# A minibinder against a TonB C-terminal domain-containing protein

The starting design is a 68-residue helical minibinder that lays its first helix against a TonB C-terminal domain-containing protein from Flavobacteriaceae.

Target sequence: MKKILLITFFVIGGMGVSNAQEQTTPVWPGCENAEDQKACFNQKLSEHVRNNYEYPMNDNNEYVRGKVTVSFDINEEGKVVVNSVEGPEPEVNQAAREMLNKIPKMKPGTLQGEPDSRTFTVPFNF

Starting binder: SEEEIEKAKESYVLMQFLINSLPRPPEELKSLEYYKEKFKEYMKENGLEGSKELLEDFEEELKKIFSQ

A model of the two together, with the target as the first chain:
């Protein structure tokens, strides 16, 4: 009498491991070989903000500061699309939008192995 | 998985601190040691005070910032 385990061996022996089930993070240039893609993306985003945000100045040569919440997509083509930039200081909002527009095109994120649009909502304290 | 969720939380915590708690005009930066202590406090607030890996990751990023 054969046991159910023998049938299980035949089913498990199929090895085609395609992990198209997961949602994956967009791949920022330079993260192609990172062990932790999410960490690499977050690191690159933080570097981008530091290197590319330019503080606006008022008539007294003082930085205009403020909080802003941004929403942007990285679409199926890997391009950044700014959805909203919301904060109390118009000059900060504009500077934030200009910084987001400098984000490079990248490999898009995936869902079930297919490119998908990923939405990011990020609060900034500028 | 729970491991993946925890790593994602650590990555988000690191990104948020680097973006929102470090000043961008270079003249407003305080010492490296100041930010190390502030990040340890932030880790504690987020339940991550035992993560040596997260603290090491932060220190590596901080050194890059201060070498610019």
């Amino acid at each position: 009498m054969k046991k159910i385990l023998l049938i299980t061996f035949f089913v498990i022996g199929g090895m085609g491991v395609s992990n198209a089930q997961e949602q994956t993070t967009p791949v920022w240039p330079g993260c192609e070989n990172a062990e932790d893609q999410k960490a690499c993306f977050n690191q690159k985003l933080s570097e981008h903000v530091r290197n590319n945000y330019e503080y606006p100045m008022n008539d007294n040569n003082e930085y205009v500061r403020g909080k802003v919440t941004v929403s942007f997509d990285i679409n199926e083509e890997g391009k950044v699309v700014v959805n909203s930039v919301e904060g109390p200081e118009p000059e900060v909002n504009q500077a934030a939008r200009e910084m987001l527009n400098k984000i490079p095109k990248m490999k898009p994120g995936t869902l079930q192995g297919e490119p998908d649009s990923r939405t990011f909502t990020v609060p900034f304290n500028f | 998985s729970e491991e993946e969720i925890e790593k994602a939380k650590e990555s988000y915590v690191l990104m948020q601190f680097l973006i929102n708690s470090l000043p961008r005009p270079p003249e407003e930066l305080k010492s490296l040691e100041y930010y190390k202590e502030k990040f340890k406090e932030y880790m504690k607030e987020n339940g991550l005070e035992g993560s040596k890996e997260l603290l090491e990751d932060f220190e590596e990023e901080l050194k890059k910032i201060f070498s610019q």

Binder Ser11, Met15, Leu18 and Ile19 follow a target helix from Ala39 to Ser46, while binder Gln16, Ile19 and Asn20 meet a target strand at Pro123 to Asn125. The binder's following loop reaches target Tyr55, Tyr63 and Arg65, and its third helix touches target Gln43 and Arg50.

All structures and outcomes here are a model's predictions, not laboratory measurements. Each mutant is compared with the reference, the best design up to that point.

## 1. M15Q and E28A

Together, M15Q and E28A are a predicted loss for binding. In the reference, binder Met15 rests against target Asn42 and Leu45, and binder Glu28 forms a salt bridge with target Arg65. Glutamine is more polar than methionine, and alanine cannot pair with a charge. Either could matter, but the mutant cannot be placed reliably, and it is dropped.

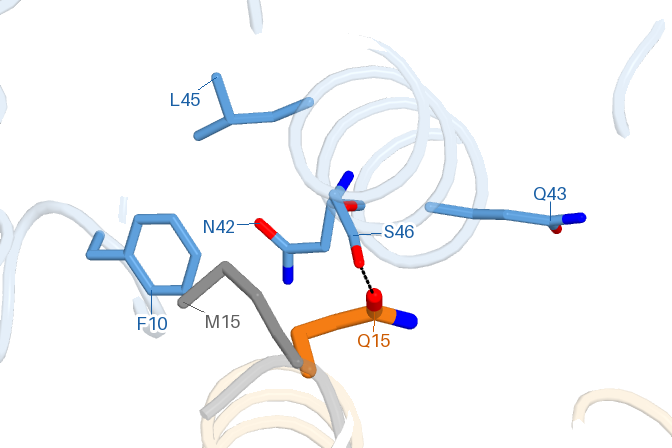
M15Q beside target Asn42, Leu45 and Ser46, with the old side chain gray, the new one orange and target residues blue. Each close-up shows one of several predicted models, with close polar atoms joined by dashes; a bond that most other predictions lack is treated as absent in the text.

## 2. L18Y and L22W

The binder is altered by L18Y and L22W, and its predicted grip loosens. Binder Leu18 lies against target Ser46, while Leu22, in the binder's loop, has no regular partner. Two large aromatic groups may be hard to accommodate, though no dependable structure emerges to show this. Both leucines stay.

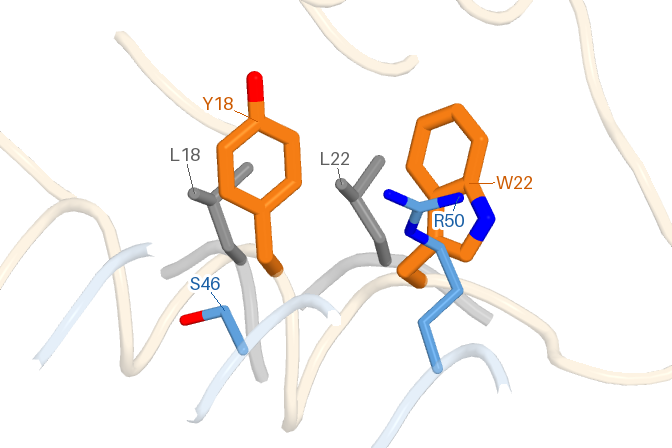
L18Y and L22W with target Ser46 and Arg50.

## 3. M15R and L18P

Carrying M15R and L18P, the mutant is expected to bind more weakly than the reference. The original side chains cover target Asn42, Leu45 and Ser46; where their replacements sit is uncertain. Proline lacks the backbone hydrogen-bond donor that a helix needs, making it a plausible culprit. Neither mutation is kept.

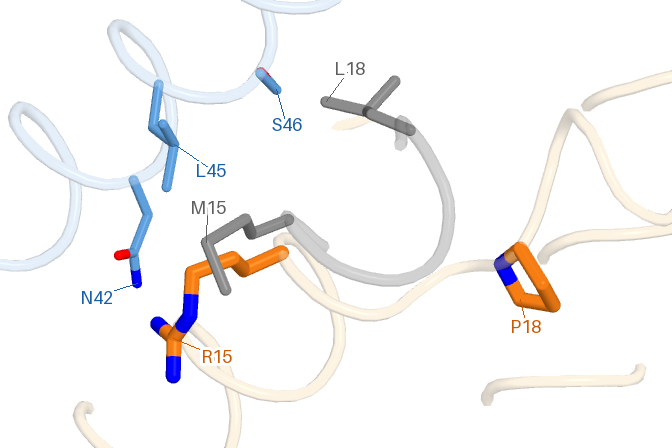
M15R and L18P, overlaid on the reference pose, with target Asn42, Leu45 and Ser46.

## 4. M15R

With M15R alone, the modelled interaction is essentially undisturbed. Binder Arg15 gives up methionine's contact with target Leu45 but stays against target Asn42 and adds a hydrogen bond to it. Elsewhere, binder Arg24 leaves target Phe126. This tolerance points to proline as the previous mutant's liability. The reference keeps Met15.

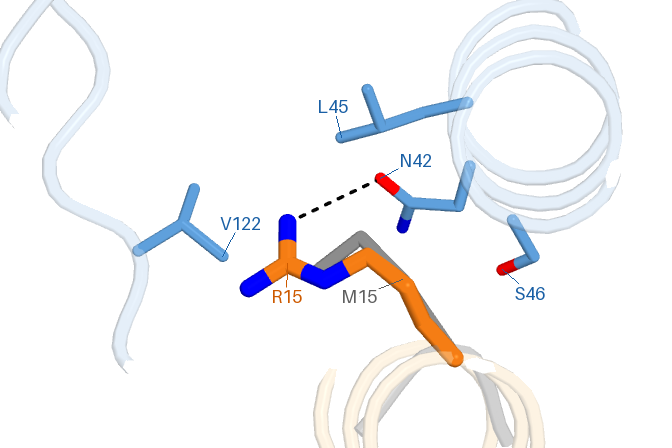
M15R with target Asn42, Leu45, Ser46 and Val122.

## 5. A8E and L29R

The pair A8E and L29R is worth a look, because it improves predicted binding. In the binder's first helix, Ala8 only grazes target Lys38, whereas Glu8 lies along it and forms a salt bridge. Binder position 29 has no stable contact before or after, and binder Arg24 loses its packing against target Arg50. The new charge pair is a likely explanation, although it is not tested alone. Both mutations enter the reference.

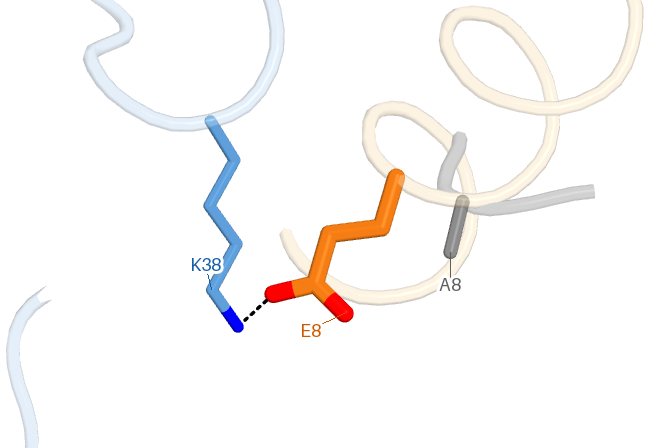
A8E with target Lys38.

## 6. S11E and R24G

The combination of S11E and R24G is a computed loss for binding. Binder Ser11 touches target Ala39 and hydrogen-bonds to target Asn42. Glutamate keeps the former contact, loses the bond and brings negative charge near target Asp36. In the binder's loop, Arg24 has a backbone hydrogen bond to target Tyr55, which Gly24 merely brushes. Either change could be responsible, and both are discarded.

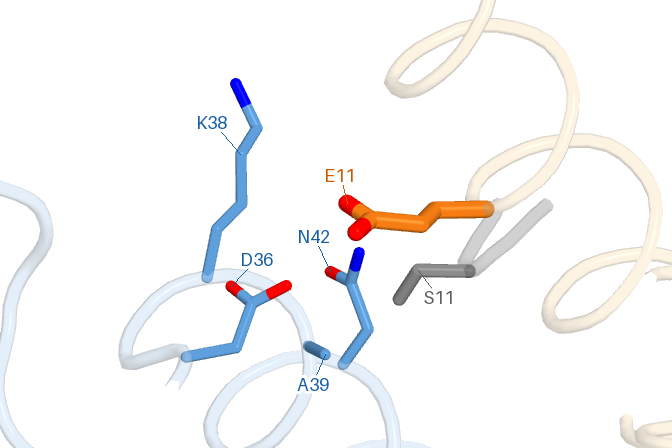
S11E with target Asp36, Lys38, Ala39 and Asn42.

## 7. Q16M and S21G

The first helix is altered by Q16M and S21G, and the binder's predicted grip tightens. Binder Gln16 contacts target Pro123, while Met16 also reaches target Val122. A flexible nonpolar side chain plausibly suits this hydrophobic stretch of strand. Binder position 21 makes no lasting contact with either residue type, but an effect of glycine on the helix end cannot be excluded. Both are carried forward.

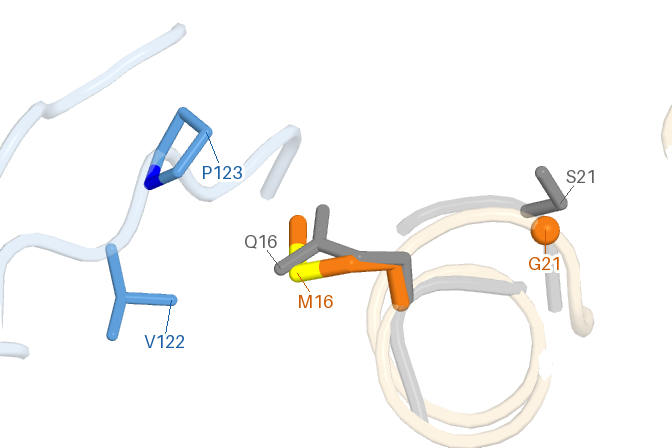
Q16M and S21G with target Val122 and Pro123.

## 8. E6K, L32K and E60K

Carrying E6K, L32K and E60K, the mutant is predicted to be a stronger binder than the reference. The positions lie one in each helix, and none engages the target steadily before or after. A salt bridge does appear between binder Lys64 and target Glu47. The shift toward positive charge may act indirectly, but local contacts do not explain the gain. All three lysines are kept.

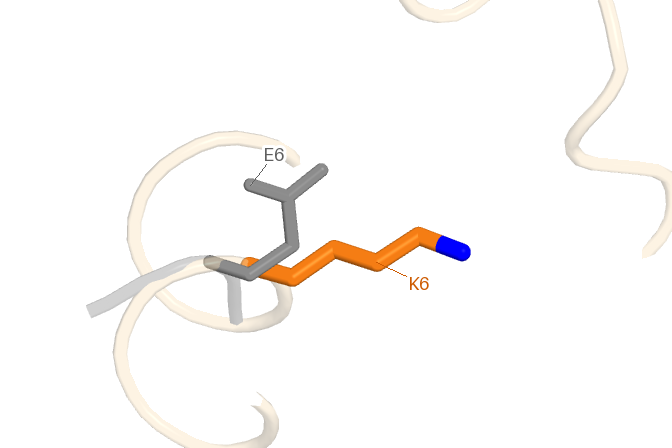
E6K, with no target residue near enough to draw.

## 9. I19M and E61D

Due to I19M and E61D, the modelled interaction is severely undermined. Binder Ile19 sits between Ser46 of the target helix and Phe124 of the target strand. Methionine keeps both and adds target Val49, yet the whole binder shifts. In the binder's third helix, the shorter Asp61 loses Glu61's hydrogen bond to target Gln43. Altered shape at 19, reduced reach at 61, or both may be at fault. The reference stands.

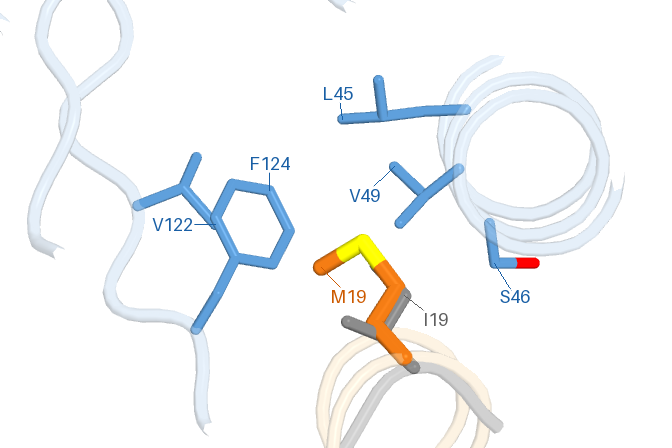
I19M with target Ser46, Val49 and Phe124.

## 10. S11E

S11E on its own merits a look, because it impairs predicted binding. Again the hydrogen bond to target Asn42 disappears and a carboxylate approaches target Asp36. Binder Glu8 also loses its packing with target Lys38, and binder Lys64 its bridge to target Glu47. The site appears to prefer a small, neutral hydrogen-bonding group, and the serine stays.

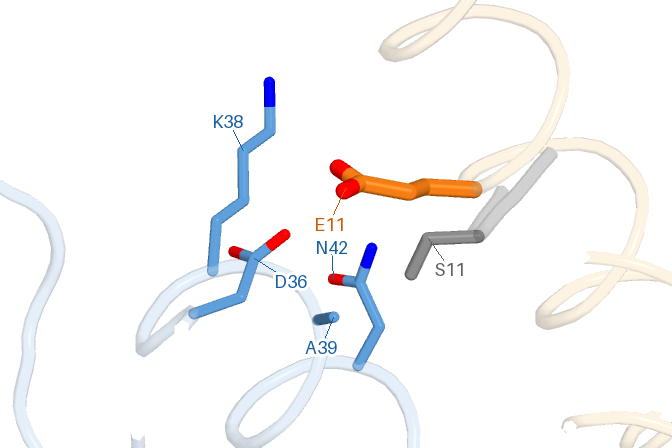
S11E among target Asp36, Lys38, Ala39 and Asn42.

## 11. K32E and D57N

K32E with D57N is binding-neutral in the prediction. These positions, in the binder's second and third helices, have no persistent target contact in either form. Binder Glu27 gains packing against target Tyr63 without evident benefit. The reference is unchanged.

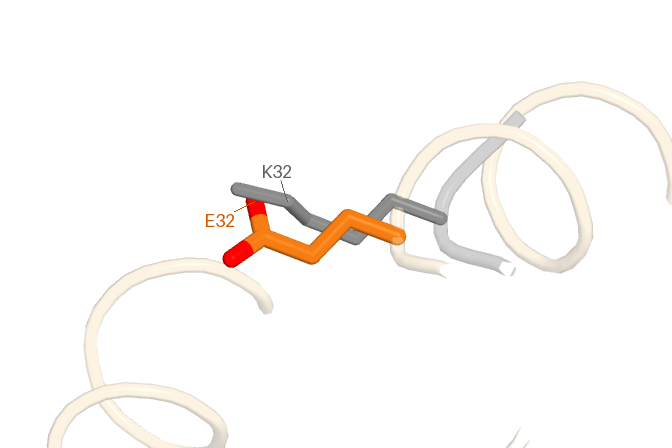
K32E, with no target residue within drawing range.

## 12. P26K and F66Y

The binder is altered by P26K and F66Y, and its computed hold on the target tightens. Neither loop position 26 nor third-helix position 66 of the binder holds a target contact before or after, although binder Arg24 regains target Phe126. Removing a proline may let the loop settle differently, but the cause is unresolved. Both mutations join the reference.

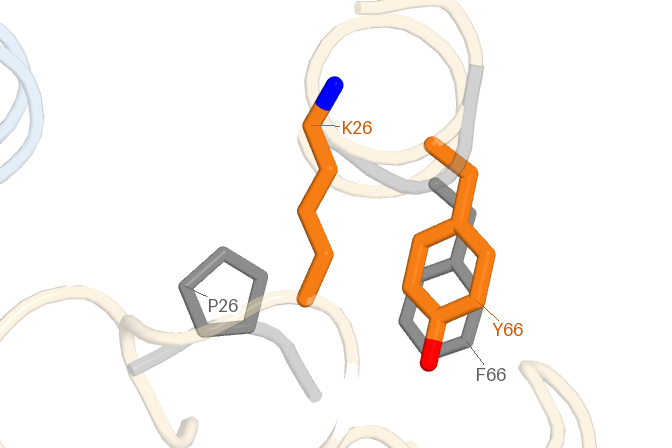
P26K and F66Y, with no target residue close enough to show.

## 13. R24L

Carrying R24L, the mutant is expected to bind more strongly than the reference. Binder Arg24 lies against target Tyr55 and Phe126, whereas Leu24 nestles among target Arg50, Tyr53 and Phe126. Leucine suits aromatic neighbours, and it also removes a positive charge from the vicinity of target Arg50. Either effect could explain the gain, and the mutation is adopted.

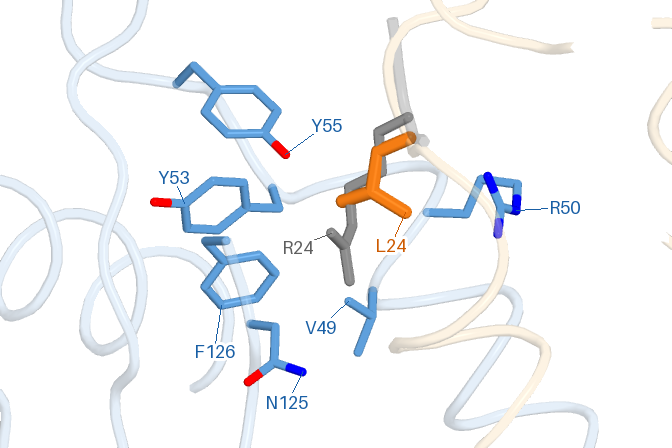
R24L with target Arg50, Tyr53, Tyr55 and Phe126.

## 14. E28V

Due to E28V, the predicted interaction is greatly weakened. Glu28, in the binder's loop, pairs with target Arg65, which the short, uncharged valine scarcely reaches. As this is the only mutation, the salt bridge appears to be a major anchor. The glutamate is retained.

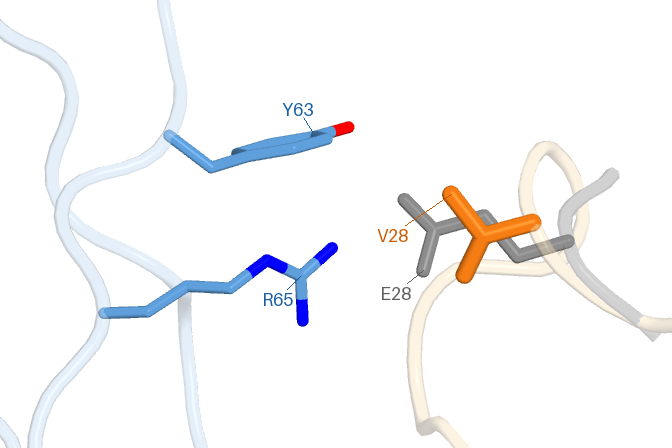
E28V with target Tyr63 and Arg65.

## 15. E8S, M16R and P23D

The set E8S, M16R and P23D deserves a look, because it sharply impairs modelled binding. Binder Ser8 replaces the salt bridge to target Lys38 with a hydrogen bond. Binder Arg16 still meets target Pro123 but brings charge to a nonpolar patch. In the binder's loop, Asp23 loses Pro23's backbone hydrogen bond to target Arg50. These possible costs cannot be separated, and the mutant is set aside.

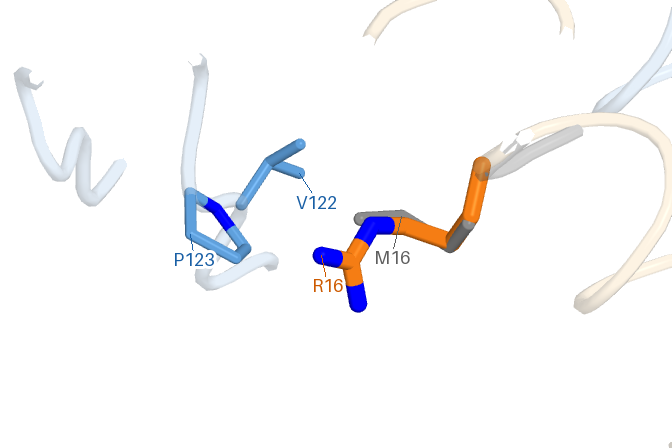
M16R with target Val122 and Pro123.

## 16. L24G

L24G is predicted to be roughly binding-neutral. Glycine surrenders leucine's contacts with target Arg50, Tyr53 and Phe126 and only skims target Tyr55. That packing thus seems dispensable, which suggests that R24L helps mainly by removing arginine. The reference keeps Leu24.

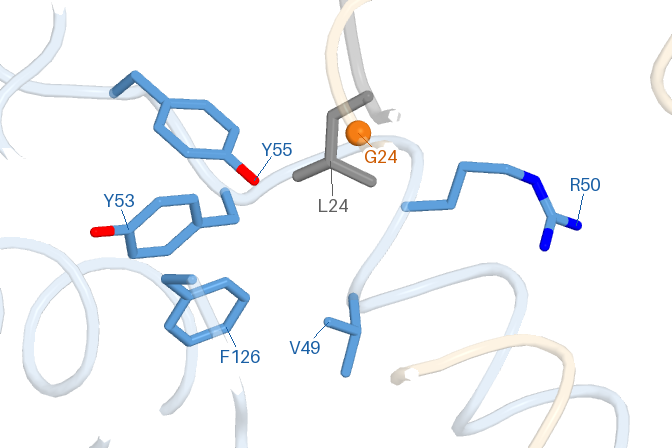
L24G with target Arg50, Tyr53, Tyr55 and Phe126.

## 17. I19Y and P25V

The binder is altered by I19Y and P25V, and its predicted grip loosens drastically. Binder Val25 preserves proline's contacts with target Tyr55 and Tyr63. Binder Tyr19 keeps target Ser46 and Phe124 but trades Val49, which isoleucine now touches, for Leu45 and Val122. The binder shifts, and its Glu8, Ser11 and Met15 all lose packing along the target helix. The bulky ring may lever the first helix out of place, though it is not tested alone. Neither mutation is kept.

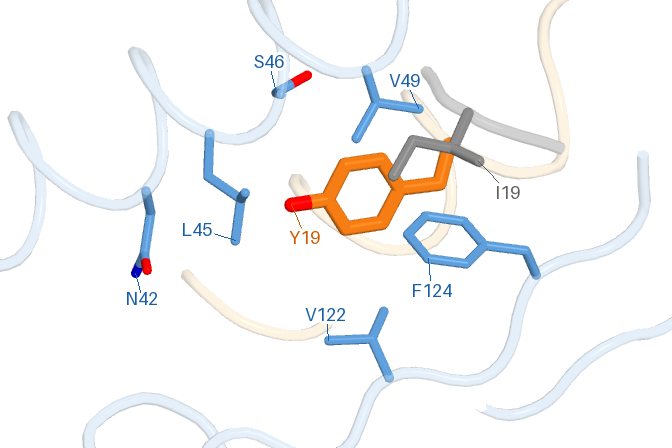
I19Y with target Leu45, Ser46, Val49, Val122 and Phe124.

## 18. K7R

Carrying K7R, the mutant is expected to bind much as the reference does. Lys7, in the binder's first helix, has only a glancing contact with target Asp36, and arginine establishes no stable one. The position seems peripheral, and the lysine stays.

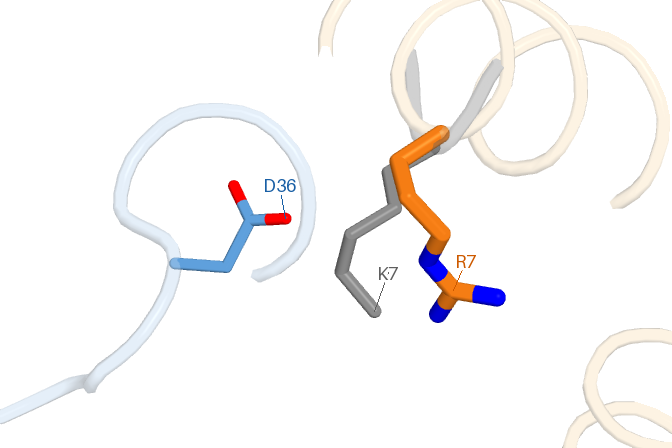
K7R with target Asp36.

## 19. E28T and E61D

Due to E28T and E61D, the computed interaction is badly undermined. Binder Thr28 loses the salt bridge to target Arg65. Binder Asp61 gains a hydrogen bond to target Gln43, which Glu61 hardly contacts in this reference. The resemblance to E28V suggests that the missing charge pair dominates. Both mutations are dropped.

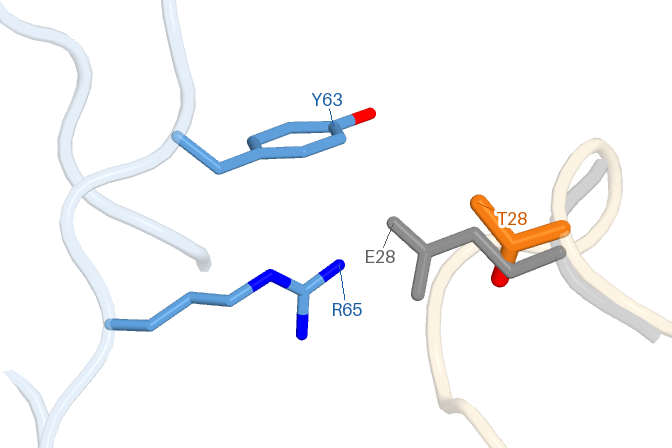
E28T with target Tyr63 and Arg65.

## The resulting design

The best design overall is mutant 13: SEEEIKKEKESYVLMMFLINGLPLPKEERKSKEYYKEKFKEYMKENGLEGSKELLEDFEKELKKIYSQ

It carries E6K, A8E, Q16M, S21G, R24L, P26K, L29R, L32K, E60K and F66Y. Its predicted binding is far better than that of the start, and its interface is modelled with confidence.

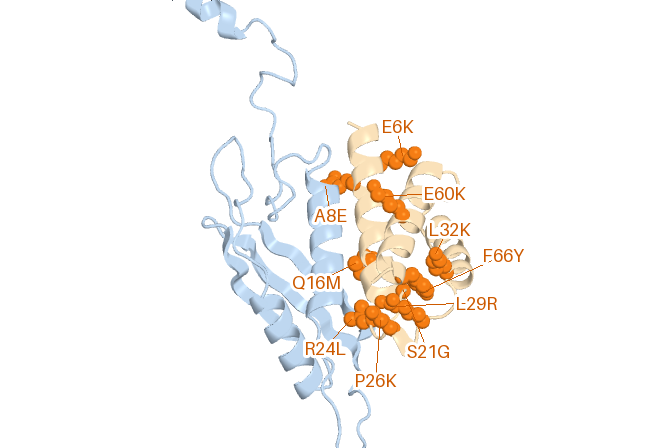
The final complex, with the target pale blue, the binder pale orange and side chains that differ from the start as orange spheres.

## What this target wants from a binder

The predictions favor a nonpolar centre with an acidic residue at either end. The clearest requirement is binder Glu28 opposite target Arg65. At the other end, binder Glu8 pairs with target Lys38, although its support comes only from combined mutations.

Between them, the favored binder places Ile19 against target Ser46, Val49 and Phe124, and Met16 against target Pro123. Its small, polar Ser11 bonds to target Asn42, and its position 15 accepts the long chain of either methionine or arginine. Binder Asn20 bonds to the target backbone at Pro123 and Asn125, but is never varied. In the binder's loop, Pro23 bonds through its backbone to target Arg50, Pro25 covers target Tyr55 and Tyr63, and position 24 does well with uncharged leucine or glycine.

The predictions disfavor removing the binder's charge at 28, placing glutamate at 11 near target Asp36, and keeping arginine at 24 near target Arg50. On the weaker evidence of combined mutations, they also disfavor methionine or tyrosine at binder position 19 and proline or tyrosine at 18.